# Side-chain changes in a minibinder against an HPt domain-containing protein

The target was an HPt domain-containing protein from unclassified Acidobacteriota.

Target sequence: MGDMSAIVTEFIEEGNEKADQVERHLIQLEKNPGSRELLAEVFRAMHTIKGATSFLGFTKLCALTHTGESLLVPLRDGTLVTNQEIISALLSLVDAVREILTEIAATGQEGSKDYTALMSTLTQLRKPY

Starting binder sequence: MKKLTKKEKRIKEKFKLLGDYLKKKGLIKSEEDYEFFEEQFIRYHKKLSDEQIEKNIKKVINQ

Predicted starting complex, target first:
Amino acid sequence: MGDMSAIVTEFIEEGNEKADQVERHLIQLEKNPGSRELLAEVFRAMHTIKGATSFLGFTKLCALTHTGESLLVPLRDGTLVTNQEIISALLSLVDAVREILTEIAATGQEGSKDYTALMSTLTQLRKPY
Amino acid sequence: MKKLTKKEKRIKEKFKLLGDYLKKKGLIKSEEDYEFFEEQFIRYHKKLSDEQIEKNIKKVINQ
């Protein structure tokens, strides 16, 4: 345990910290949905998680965070308007990230739970009106 | 531009192989992504030996 295991432990700690940060900012976004600053913060935290997942080989988590990022880009850029449906879906994404991090911490693997429905919802919300 | 230690420069060189792999997989889609993931990779690996870093890259590329 001094190579991959230590890195995974550090990743889980950072991943949970970023997930908590995202949740706090999403709650703030409920009161200030037009805040480009809050949206940029959420994007940056999501991007941080995605980056590490790609070089650590956590493909399920990478796909989830990539799908979340794809929604966050137009929100941050202002081409898509933030609303409660979007915030609720992003909060569900945070829950999914935490579930997978918990599985990795317990077993070293991402678990078998299916997140296809959540990813479909996030993808549908990306479409402009 | 940030000054990298000799160790960090070696990690940066080792990342090239992994970075190319991630581009092929569609996980890195811009130079900004590449640079960000490279910086993360350096941060995560700077306390490991060169041998451990190469082993970790090999595991990801070879599964």

The structures and binding effects described here, however plausible, were computed and not measured.

## 1. K55→E

When introduced into helix 3 of the binder, K55→E had little effect on predicted binding. Neither side chain made a steady contact with the target, which probably explains why reversing the charge was tolerated. The starting binder remained the parent sequence, the best so far and the basis for the next change.

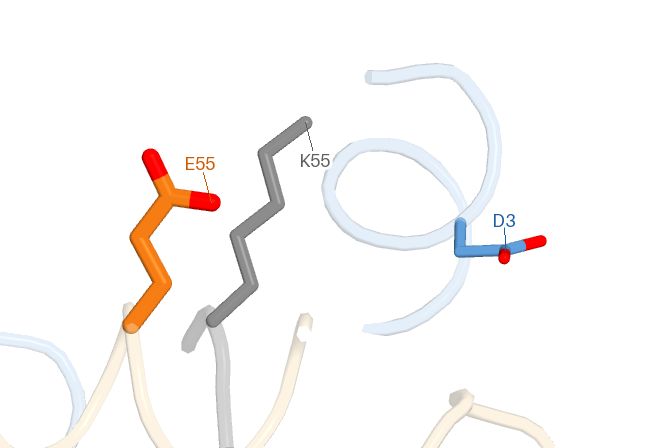
K55→E and target D3, with the old side chain in gray, the new one in orange and the target in blue. In every panel, a dashed line is a polar contact in that particular model; the text counts only contacts that most of the models share.

## 2. N56→K

Relative to the parent sequence, N56→K greatly weakened the predicted association. The helix 3 asparagine had rested against target M4, whereas the lysine design could not be placed reliably on the target. A long, charged side chain may have been unsuited to this nonpolar neighbour, and N56 was retained.

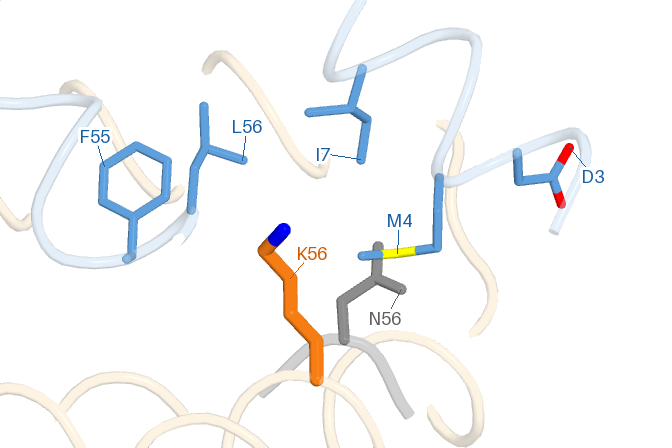
N56→K with target D3, M4, I7, F55 and L56.

## 3. Y44→W

Engineered into helix 2, Y44→W loosened predicted binding and was discarded. The tyrosine had contacted target I7, E10, F11, A52 and F55 and hydrogen-bonded to E14. Tryptophan gave no dependable model of the complex, perhaps because its ring is bulkier and lacks the hydroxyl.

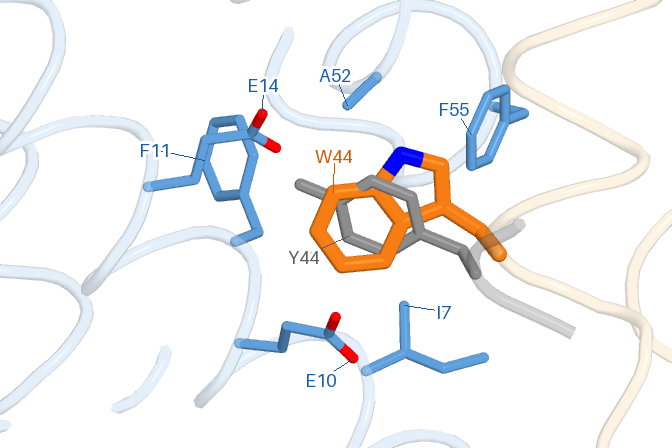
Y44→W with target I7, E10, F11, E14, A52 and F55.

## 4. Y44→L

At the same position, Y44→L severely impaired predicted binding, so tyrosine stayed. The bound arrangement was uncertain, but a short, branched leucine could offer neither an aromatic face to target F11 and F55 nor a hydrogen bond to E14.

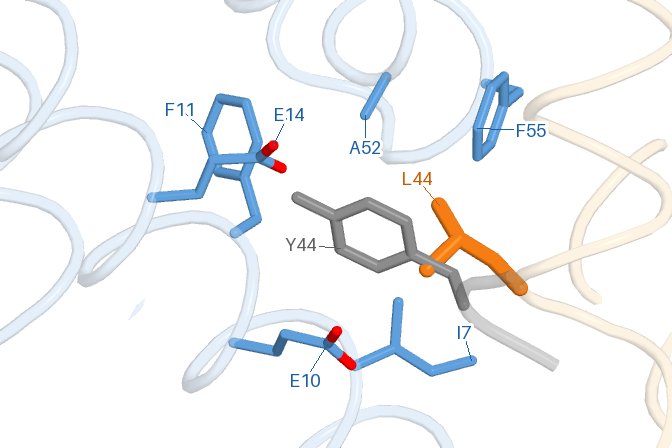
Y44→L with target I7, E10, F11, E14, A52 and F55.

## 5. F36→R

Compared with the parent sequence, F36→R weakened the modelled association and was not kept. The helix 2 phenylalanine had lain against target H47 and T48, while arginine met target R44 instead, a potentially unfavourable pairing of like charges. Contact with target A52 also shifted, as binder Q40 packed against it and binder Y44 ceased to.

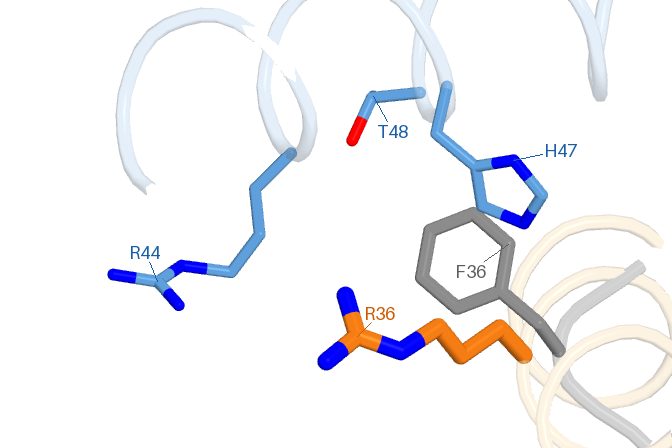
F36→R with target R44, H47 and T48.

## 6. L18→S and Q52→L

Engineered together, L18→S and Q52→L tightened predicted binding, and both entered the parent sequence. In helix 1, serine gave up the leucine's contact with target F55. In helix 3, the new leucine grazed target G2 and D3, where glutamine had grazed only G2. Binder Y44 meanwhile exchanged target I7 for L56. These contacts did not explain the gain, and neither change was tested alone.

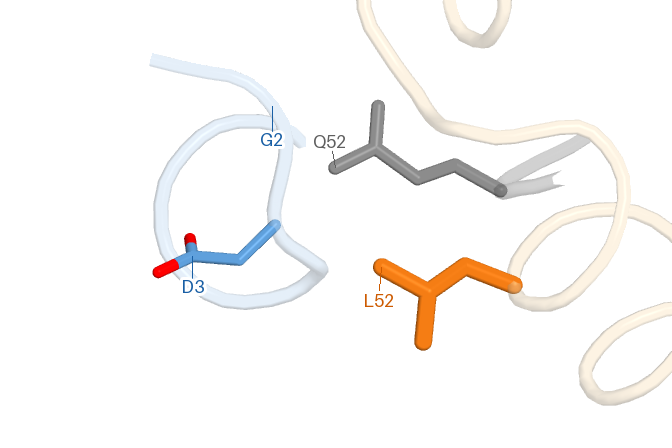
Q52→L with target G2 and D3.

## 7. Y44→R

When introduced into the new parent sequence, Y44→R sharply impaired predicted binding and was rejected. Tyrosine had contacted target E10, F11, A52, F55 and L56 while hydrogen-bonding to E14, and no reliable complex emerged with arginine. Although arginine can pair with glutamates, its charge presumably fitted poorly among the nonpolar residues.

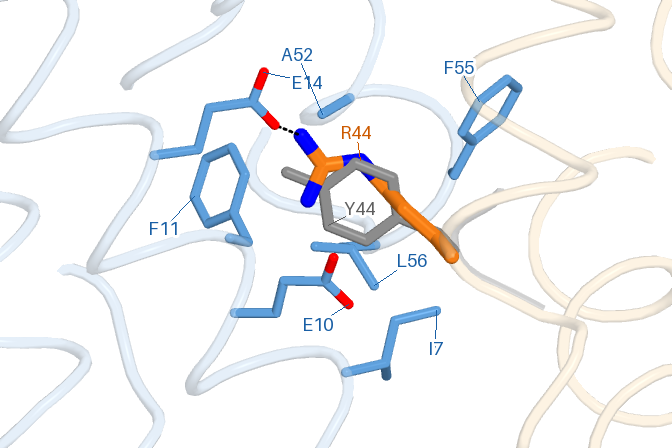
Y44→R with target I7, E10, F11, E14, A52, F55 and L56.

## 8. N56→Q

Relative to the parent sequence, N56→Q strengthened the predicted association and was carried forward. Both amides touched target M4, but asparagine had hydrogen-bonded to the backbone of target F55, and glutamine bonded to that of target L56. Binder Y44 regained contact with target I7 as binder H45 lost it. Given the earlier lysine result, extra reach seemed useful when it ended in a neutral amide.

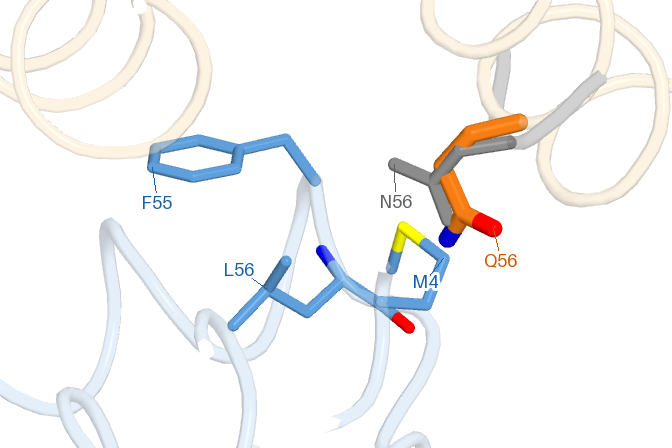
N56→Q with target M4, F55 and L56.

## 9. L27→D

Placed in a binder loop, L27→D greatly loosened predicted binding and was dropped. Leucine had nestled against target C62 and H66, whereas aspartate hydrogen-bonded to target S54. Binder F37 also lost target K50, and binder Q40 lost both its contact with target G51 and its bond to the T48 backbone. The leucine may therefore have helped hold helix 2 in position.

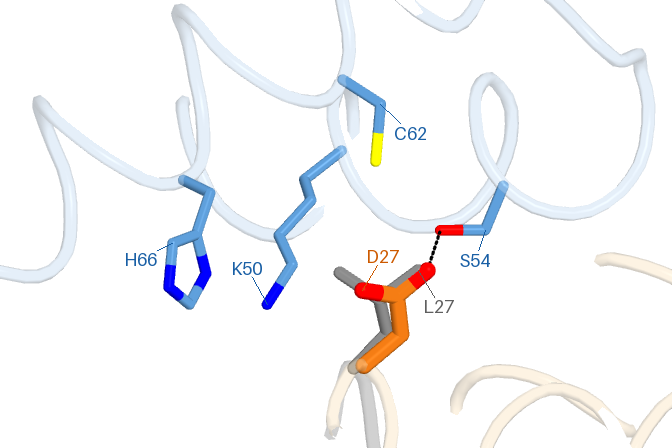
L27→D with target K50, S54, C62 and H66.

## 10. L48→A

When introduced into the loop after helix 2, L48→A had essentially no effect on predicted binding. Leucine had contacted target G2, D3 and I7, while alanine only brushed I7. Those contacts were either dispensable or offset by a new one between binder L52 and target M4. The parent sequence kept L48.

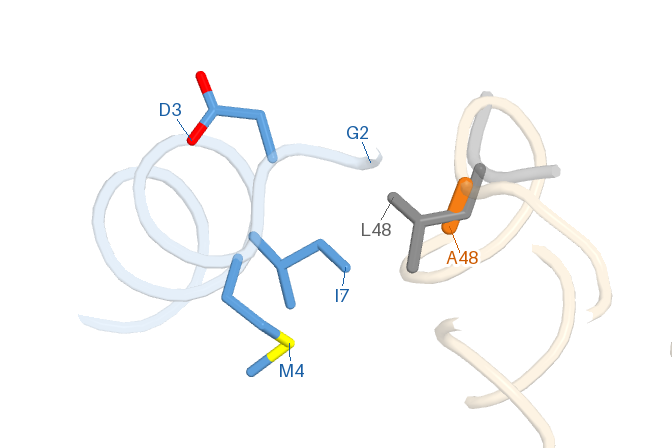
L48→A with target G2, D3, M4 and I7.

## 11. Y44→M

Compared with the parent sequence, Y44→M weakened the computed association and was set aside. Methionine preserved contact with target I7, F11, A52 and F55 but lost E10 and the hydrogen bond to E14. New packing of binder Q40 against target A52, and binder H45 against target I7, did not compensate. Nonpolar contact alone thus appeared insufficient to replace tyrosine.

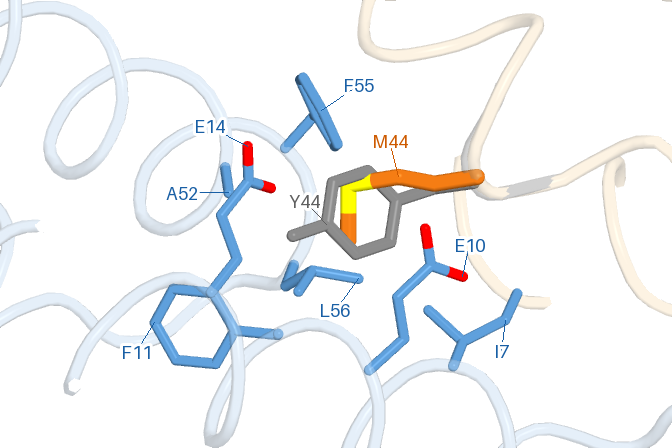
Y44→M with target I7, E10, F11, E14, A52, F55 and L56.

## 12. F37→L and R43→Y

Engineered jointly into helix 2, F37→L and R43→Y greatly loosened predicted binding, and neither was kept. F37 had lain against target H47, K50 and G51, and R43 had formed salt bridges with target E10 and E14. The altered binder could not be positioned with confidence. Loss of the F37 ring, the R43 charge or both may have been responsible.

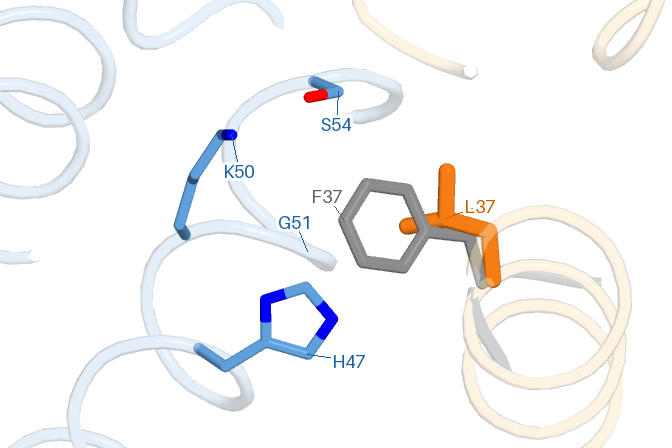
F37→L with target H47, K50, G51 and S54.

## 13. D33→Y and V60→M

When introduced together, D33→Y and V60→M severely impaired predicted binding, and the parent sequence stood. D33 in helix 2 had hydrogen-bonded to target H47, while V60 in helix 3 had skimmed target residues S54 to G57. Either larger side chain might have crowded the interface, but with no trustworthy complex and no separate tests, the cause remained open.

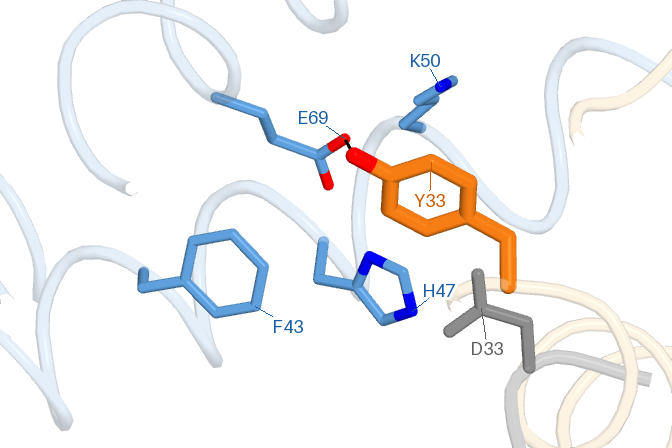
D33→Y with target F43, H47, K50 and E69.

## 14. F37→R and Y44→L

Relative to the parent sequence, F37→R with Y44→L greatly weakened the predicted association, and both were discarded. The design, whose placement was uncertain, lacked one ring that had met target H47, K50 and G51 and another that had spanned target F11, E14 and F55. Y44→L alone had been very damaging earlier, so the arginine's contribution could not be judged.

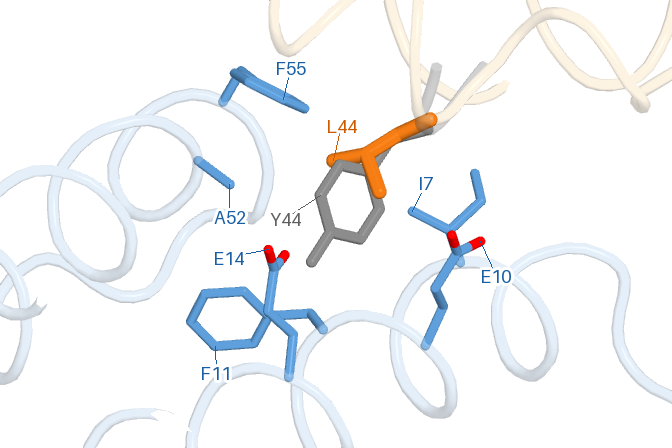
Y44→L with target I7, E10, F11, E14, A52 and F55.

## 15. F36→Y

Engineered into the parent sequence, F36→Y preserved predicted binding at about the same level. Tyrosine maintained the ring contacts with target H47 and T48 and added a hydrogen bond to T48. That bond may only have repaid the cost of taking the hydroxyl out of water. F36 was retained.

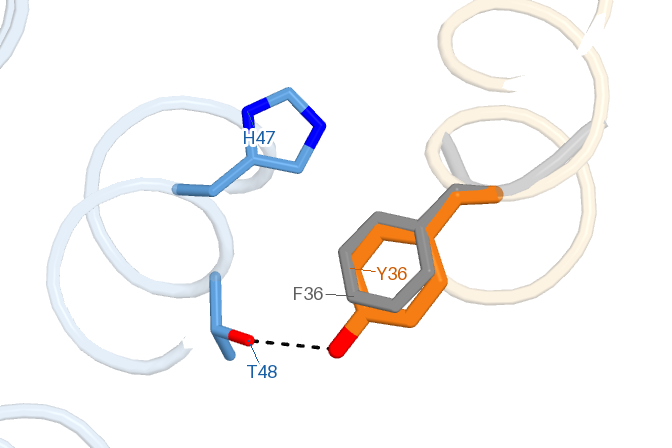
F36→Y with target H47 and T48.

## 16. H45→F

When introduced into helix 2, H45→F improved predicted binding and was adopted. Histidine had contacted only target F55, whereas phenylalanine also reached M4, I7 and L56, a nonpolar patch that probably suited the more hydrophobic ring. In addition, binder Q56 gained a hydrogen bond to the backbone of target F55, and binder V60 settled against the same residue.

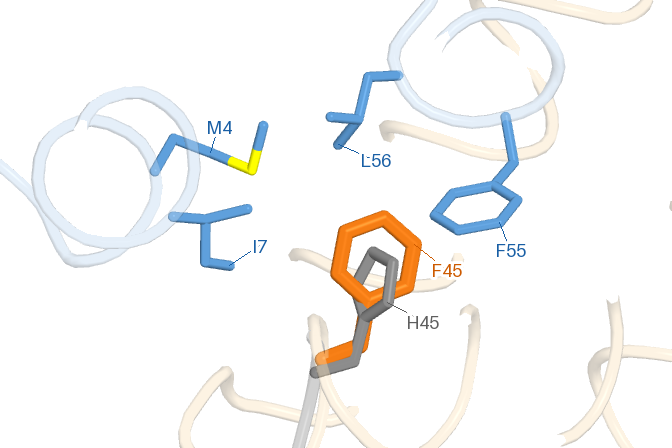
H45→F with target M4, I7, F55 and L56.

## The final design and the target's preferences

The best design combined L18→S, H45→F, Q52→L and N56→Q. It was predicted to bind far better than the starting binder, with a confidently modelled interface.

Final binder sequence: MKKLTKKEKRIKEKFKLSGDYLKKKGLIKSEEDYEFFEEQFIRYFKKLSDELIEKQIKKVINQ

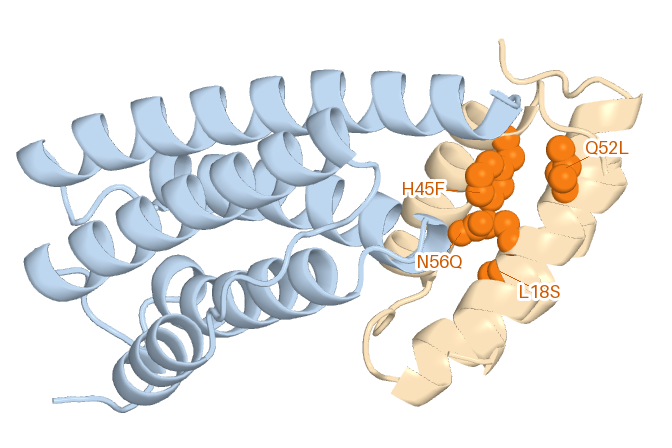
The final complex, with the target in pale blue, the binder in pale orange and side chains that differ from the start as orange spheres.

The predictions favoured an interface carried by aromatic residues on binder helix 2. Position 44 was best served by tyrosine, which combined nonpolar packing with a hydrogen bond to target E14 and outperformed tryptophan, methionine, leucine and arginine. Position 45 favoured phenylalanine against target M4, I7, F55 and L56, and position 36 accepted phenylalanine or tyrosine beside target H47 and T48. Binder D33, F37, Q40, F41 and R43 supplied further contacts, although none was changed in isolation.

Outside this helix, the predictions favoured leucine at binder position 27, against target C62 and H66, and glutamine at position 56, within reach of the target backbone. Binder positions 48 and 55 tolerated the changes tried. The models argued against replacing Y44 and against the charged substitutions tested at binder positions 27, 36 and 56.